Interviewer: The target is FliS, a flagellar secretion chaperone from a Gemmatimonadota bacterium.

Target sequence: MSYDRNLSTYRETSVMGSSREQLVPLLYEHLLVNLKRAAAQIRQGDLEGKAQSFSNASAIVYELLAALDFDRGGELASRLASLYAFWTQEISDISRTLDLDRLDQLIELVQPLHESWVEAARAAGQERAAGGAA

Starting minibinder, 86 residues: MKEEVKAISKEIKKLVKTWDSESNELFDELYEAIEAGMDEEEIYEKLEEYAKKKGLDVELVKQFFNAGMRLINEESPVVRRVLRSR

Where is the site?

Designer: It is mostly helical, with hydrophobic target residues such as Leu76, Leu113 and Trp117, several arginines, and a loop carrying Asp69. All structures and outcomes here are computed, not measured.

Interviewer: The starting design is the current lead. What do binder mutations Gly68 to Ser and Arg84 to His do?

Designer: Predicted affinity is about the same, so neither is kept. Ser68, in helix 4, gains a hydrogen bond to the target's Arg20 backbone, without evident benefit. Position 84 makes no lasting contact either way.

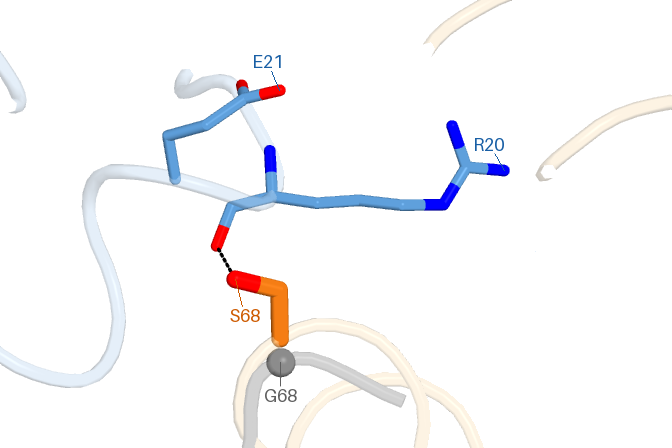
Gly68 to Ser near target Arg20 and Glu21, with the old residue gray, the new orange and the target's blue. Dashes in these pictures mark polar contacts in a single prediction; the discussion ignores those that don't recur across predictions.

Interviewer: Tyr31 to Leu and Glu59 to Arg?

Designer: The modelled interface holds level, and the current lead stays. Leu31 still meets target Arg20, while position 59 trades target Gly73 and Gly74 for Ser78.

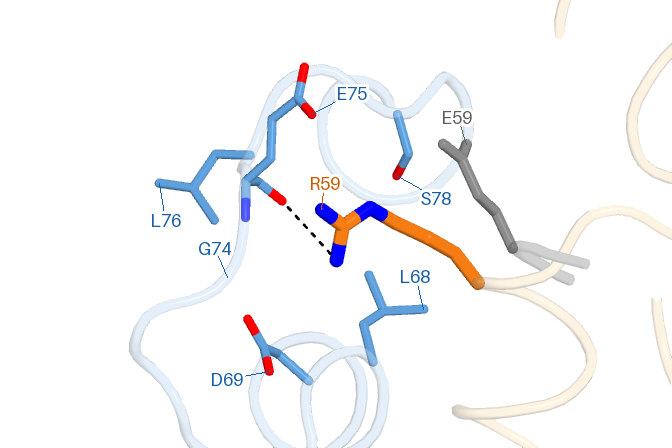
Glu59 to Arg near target Gly74 and Ser78, with the old binder overlaid on the new pose.

Interviewer: Glu4 to Trp and Arg70 to Phe?

Designer: Predicted affinity hardly moves, so both are dropped. Trp4 loses the salt bridge to target Arg79 but lies against it and Ser82, perhaps compensating. Phe70 retains target Ala67 but loses Ala66.

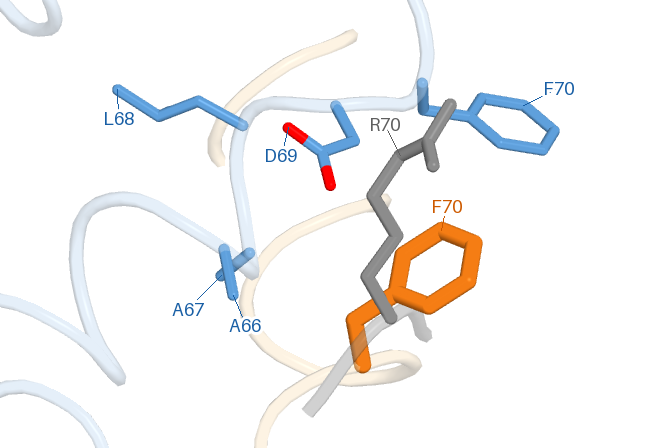
Arg70 to Phe near target Ala66 and Ala67.

Interviewer: Ser9 to Trp and Arg84 to Leu?

Designer: Predicted affinity is lower, and the binder cannot be placed reliably. Ser9, in helix 1, hydrogen-bonds to target Ser116, where tryptophan may be too bulky.

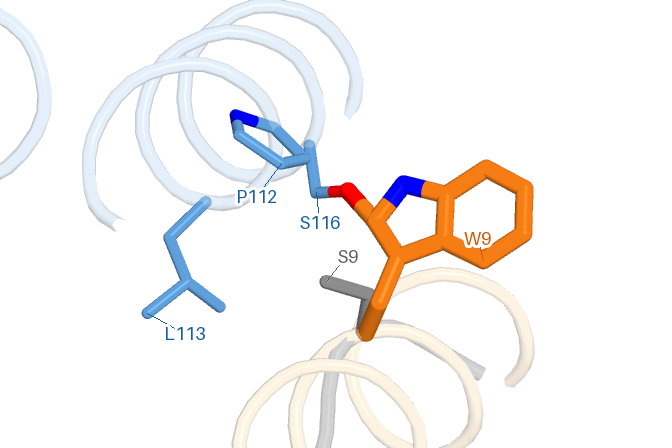
Ser9 to Trp near target Pro112 and Ser116.

Interviewer: Asp20 to His and Asp28 to Leu?

Designer: The modelled interface deteriorates, leaving the pose uncertain. Asp20 only grazes target Glu127, but Asp28 forms a salt bridge with target Arg128. Leucine cannot, which may explain the loss.

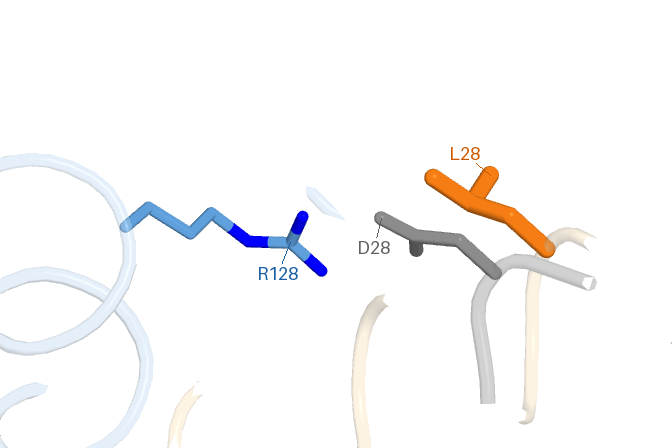
Asp28 to Leu near target Arg128, with the variant overlaid on the earlier pose.

Interviewer: Met1 to Val and Ile12 to Asn?

Designer: Lower predicted affinity, without a dependable pose. Met1 covers target Leu83, Phe86 and Leu109, and Ile12 meets target Ser116 and Trp117. Shorter or polar replacements probably suit these largely hydrophobic surfaces poorly.

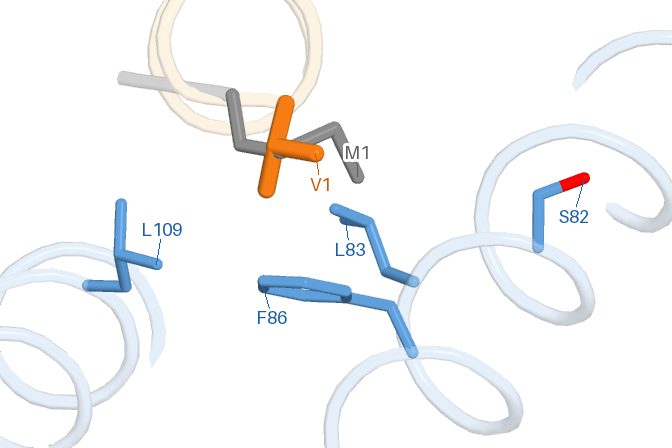
Met1 to Val near target Leu83, Phe86 and Leu109.

Interviewer: Glu35 to Phe and Leu83 to Ile?

Designer: Predicted affinity is similar, and neither is kept. Position 35 exchanges its salt bridge with target Arg20 for contact with Leu7, while binder Asp28 picks up that arginine, possibly compensating. Ile83 loses touch with target Thr13.

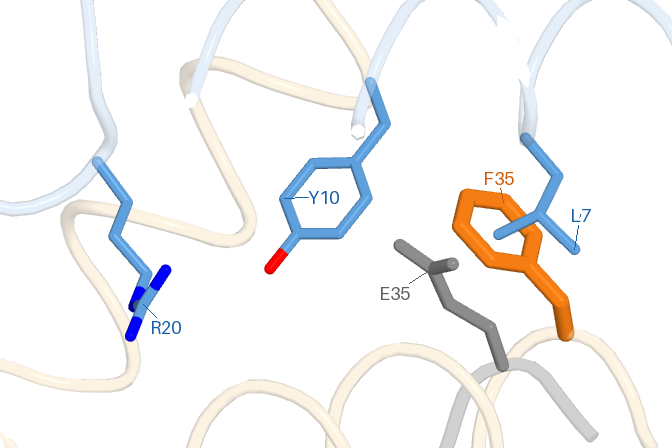
Glu35 to Phe near target Leu7 and Arg20.

Interviewer: Asn24 to Tyr and Glu59 to Tyr?

Designer: The modelled interface deteriorates, and placement becomes unclear. Asn24 hydrogen-bonds to the target's Ala124 backbone, and Glu59 rests against its loop glycines. Either spot may struggle to accommodate a ring.

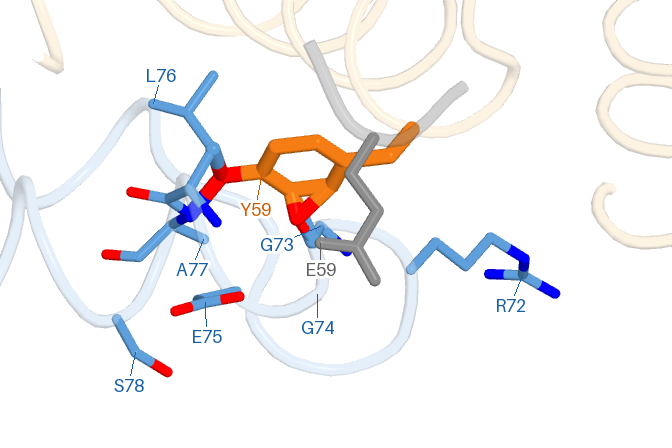
Glu59 to Tyr near target Gly73 and Gly74.

Interviewer: Ser9 to Ala and Gly68 to Ala?

Designer: Predicted affinity is much higher, making this the current lead. Ala9 touches target Pro112 and hydrogen-bonds to Ser116 through backbone, while Ala68 settles against target Arg20. Alanine favors helices and fits tight spaces, which could help at either position.

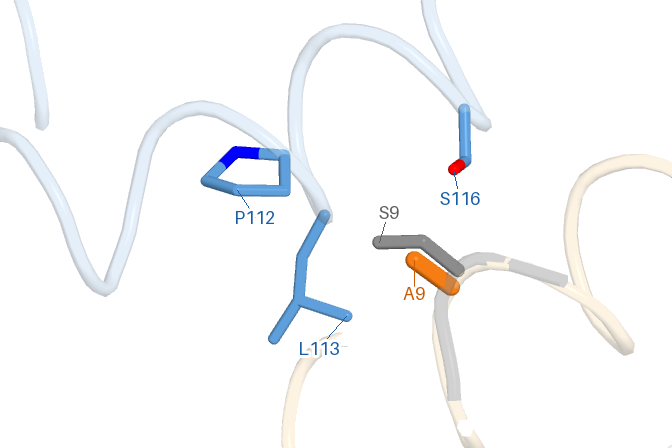
Ser9 to Ala near target Pro112 and Ser116.

Interviewer: From there, Ala9 to Arg and Gln63 to Arg?

Designer: The modelled interface deteriorates sharply, with no trustworthy pose. Arginine may crowd Ala9's place beside target Pro112, or disrupt Gln63's hydrogen bond to the target's Asp69 backbone.

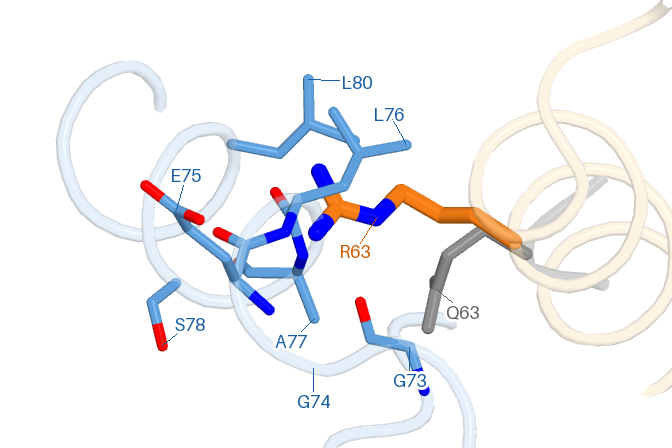
Gln63 to Arg near target Gly73 and Leu76, with the variant overlaid on the earlier pose.

Interviewer: Ala7 to Gly and Asn24 to Asp?

Designer: This round's predicted affinity is far lower. Asp24 brings negative charge beside target Glu127, suggesting repulsion. Position 7 only brushes target Arg79 either way, though glycine could loosen helix 1.

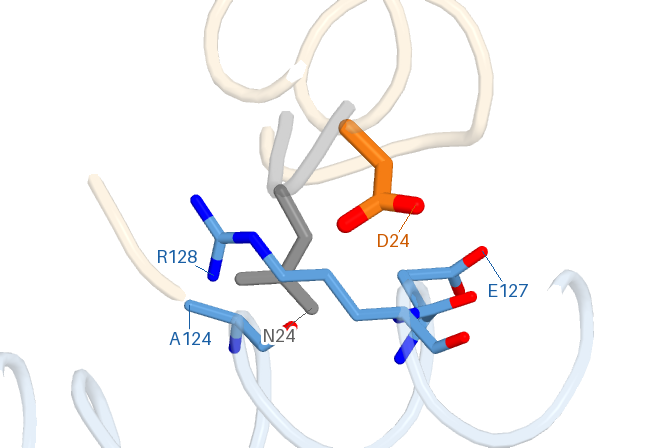
Asn24 to Asp near target Glu127 and Arg128, with the old binder overlaid on the new pose.

Interviewer: Asn66 to Ser and Met69 to Val?

Designer: The modelled interface improves, and both join the current lead. Position 66 switches its hydrogen bond from the target's Ala67 backbone to Asp69, plausibly a good partner for a hydroxyl. Binder position 69 has no persistent contact, but could contribute indirectly.

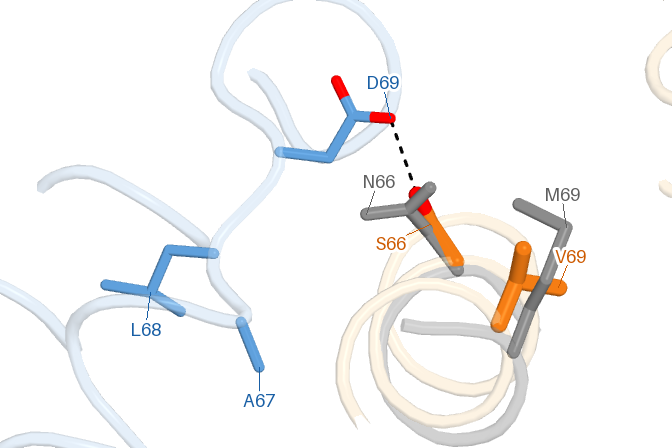
Asn66 to Ser and Met69 to Val, with target Ala67 and Asp69.

Interviewer: Ala9 to Lys and Leu71 to Val?

Designer: Predicted affinity is much lower, and the binder shifts. Leu71 spans target Leu23, Leu27, Glu63 and Ala67, whereas valine reaches only Leu23. Lys9 meets target Pro112, where its length may also hurt.

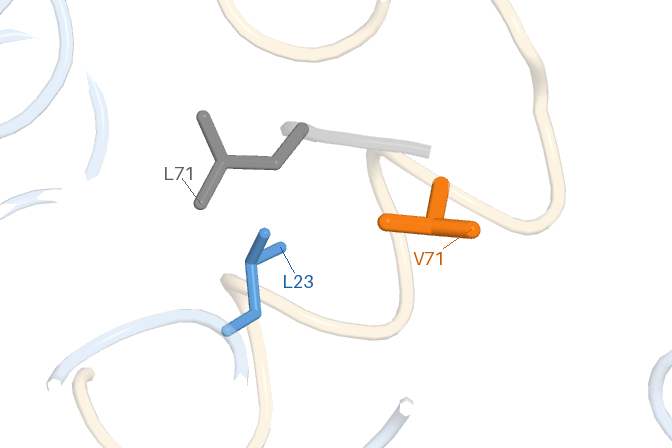
Leu71 to Val near target Leu23, with the old binder overlaid on the new pose.

Interviewer: Val16 to Ala and Arg86 to Gln?

Designer: Higher predicted affinity, so both carry forward. Their own contacts don't explain it: Ala16 keeps target Glu119 and Ala120, and Gln86 keeps target Leu26. A smaller residue may let helix 1 settle, since binder Lys13 gains a salt bridge to target Glu119.

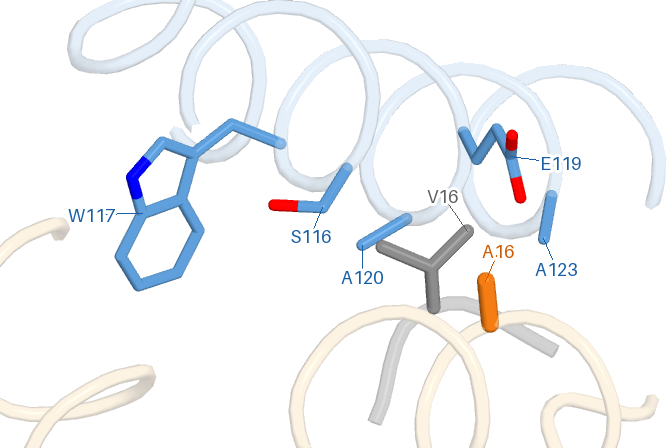
Val16 to Ala near target Glu119 and Ala120.

Interviewer: Ile12 to Leu and Tyr44 to Phe?

Designer: The modelled interface is comparable, and the current lead stands. Leu12 preserves contact with target Ser116 and Trp117, and Phe44 with target Arg72, suggesting the tyrosine hydroxyl is dispensable.

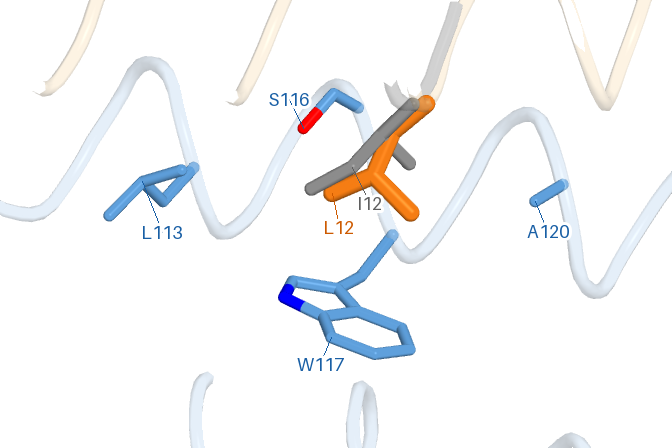
Ile12 to Leu near target Ser116 and Trp117.

Interviewer: Glu4 to Leu and Ala16 to Leu?

Designer: The modelled interface deteriorates greatly. Leu4 forfeits the salt bridge to target Arg79, although tryptophan does so without evident cost. That casts suspicion on Leu16, which reaches target Met16 and Trp117 and may wedge the helices apart.

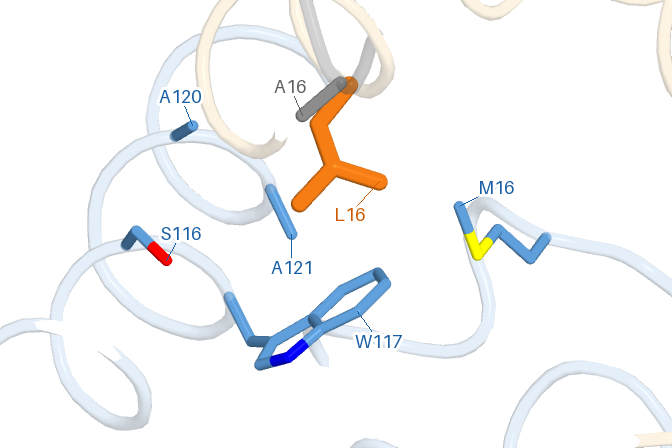
Ala16 to Leu near target Met16 and Trp117, with the old binder overlaid on the new pose.

Interviewer: Lys13 to Glu and Glu41 to Lys?

Designer: Predicted affinity is essentially unchanged, and neither is adopted. Salt bridges to target Glu119 and Arg72 disappear, so they seem dispensable. That argues against crediting Lys13's bridge for the earlier gain.

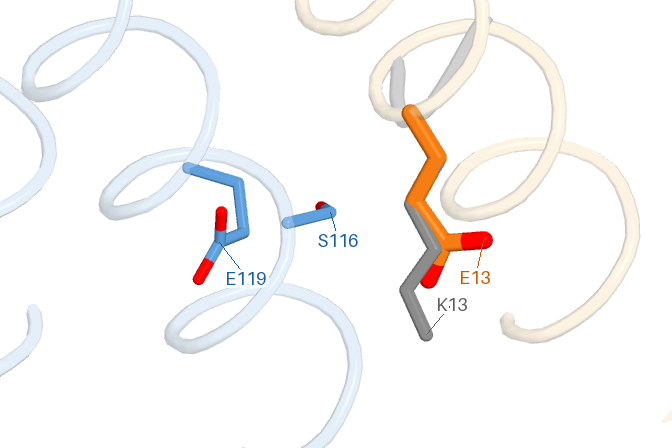
Lys13 to Glu near target Ser116 and Glu119.

Interviewer: Glu32 to Asp and Ser66 to Glu?

Designer: Here predicted affinity is lower. Glu66 replaces a hydrogen bond to target Asp69 with a like charge, probably repelling it. Position 32 has little contact to lose.

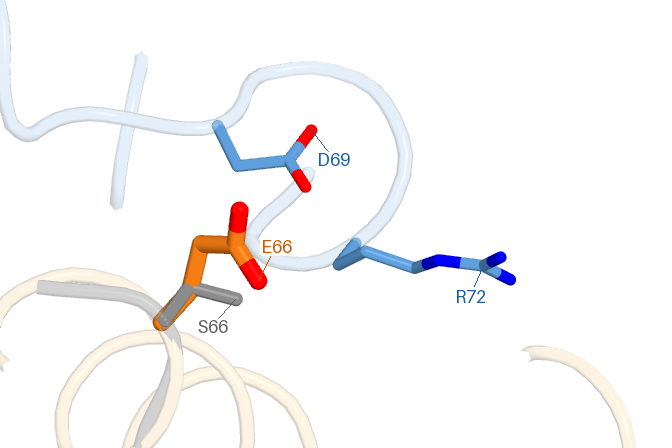
Ser66 to Glu near target Asp69 and Arg72.

Interviewer: Val5 to Leu and Ile8 to Glu?

Designer: Far lower predicted affinity. Glu8 takes over binder Glu4's salt bridge with target Arg79 but abandons target Leu80 and Leu113, while Leu5 loses target Pro112. Putting charge in this hydrophobic patch is probably costly.

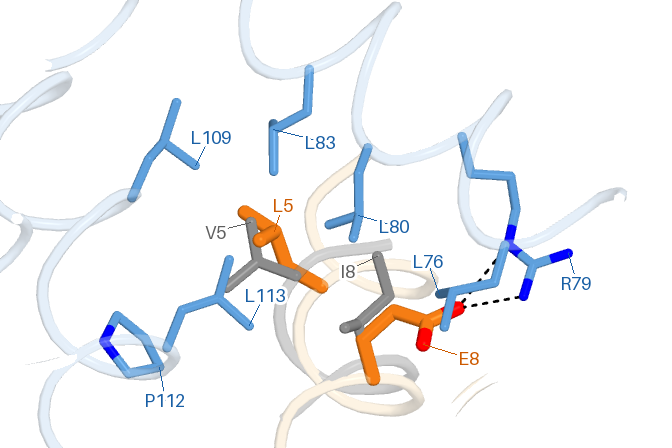
Val5 to Leu and Ile8 to Glu near target Arg79, Leu80 and Leu113.

Interviewer: Which design is best overall?

Designer: The one carrying Ser9 to Ala, Val16 to Ala, Asn66 to Ser, Gly68 to Ala, Met69 to Val and Arg86 to Gln. Its predicted affinity is much higher than the starting design's, and its interface is modelled with confidence.

Final sequence: MKEEVKAIAKEIKKLAKTWDSESNELFDELYEAIEAGMDEEEIYEKLEEYAKKKGLDVELVKQFFSAAVRLINEESPVVRRVLRSQ

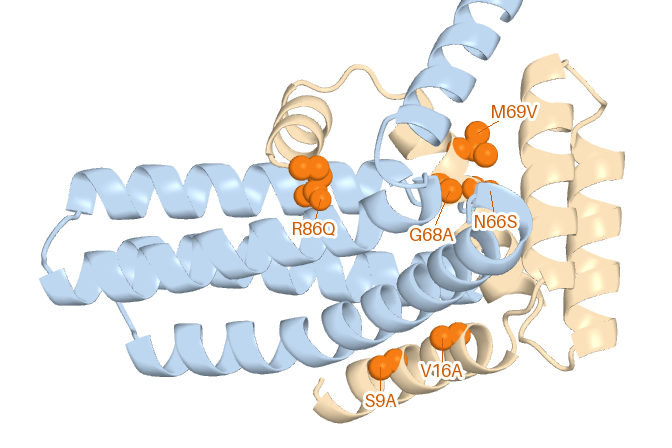
The final complex, with the target pale blue, the binder pale orange and changed side chains as orange spheres.

Interviewer: What does this target want from a binder?

Designer: Every round pairs mutations, so individual preferences are inferences. The predictions favor hydrophobic side chains at binder positions 1, 5, 8 and 12, against the target's leucine-rich patch and Trp117, and leucine's reach at 71. They favor alanine at binder positions 9, 16 and 68, neutral hydrogen bonders at 24, 63 and 66, and an acid at 28 facing target Arg128. They disfavor bulk at binder positions 9 and 16, polarity at 8 and 12, and negative charge at 24 or 66, beside target Glu127 and Asp69.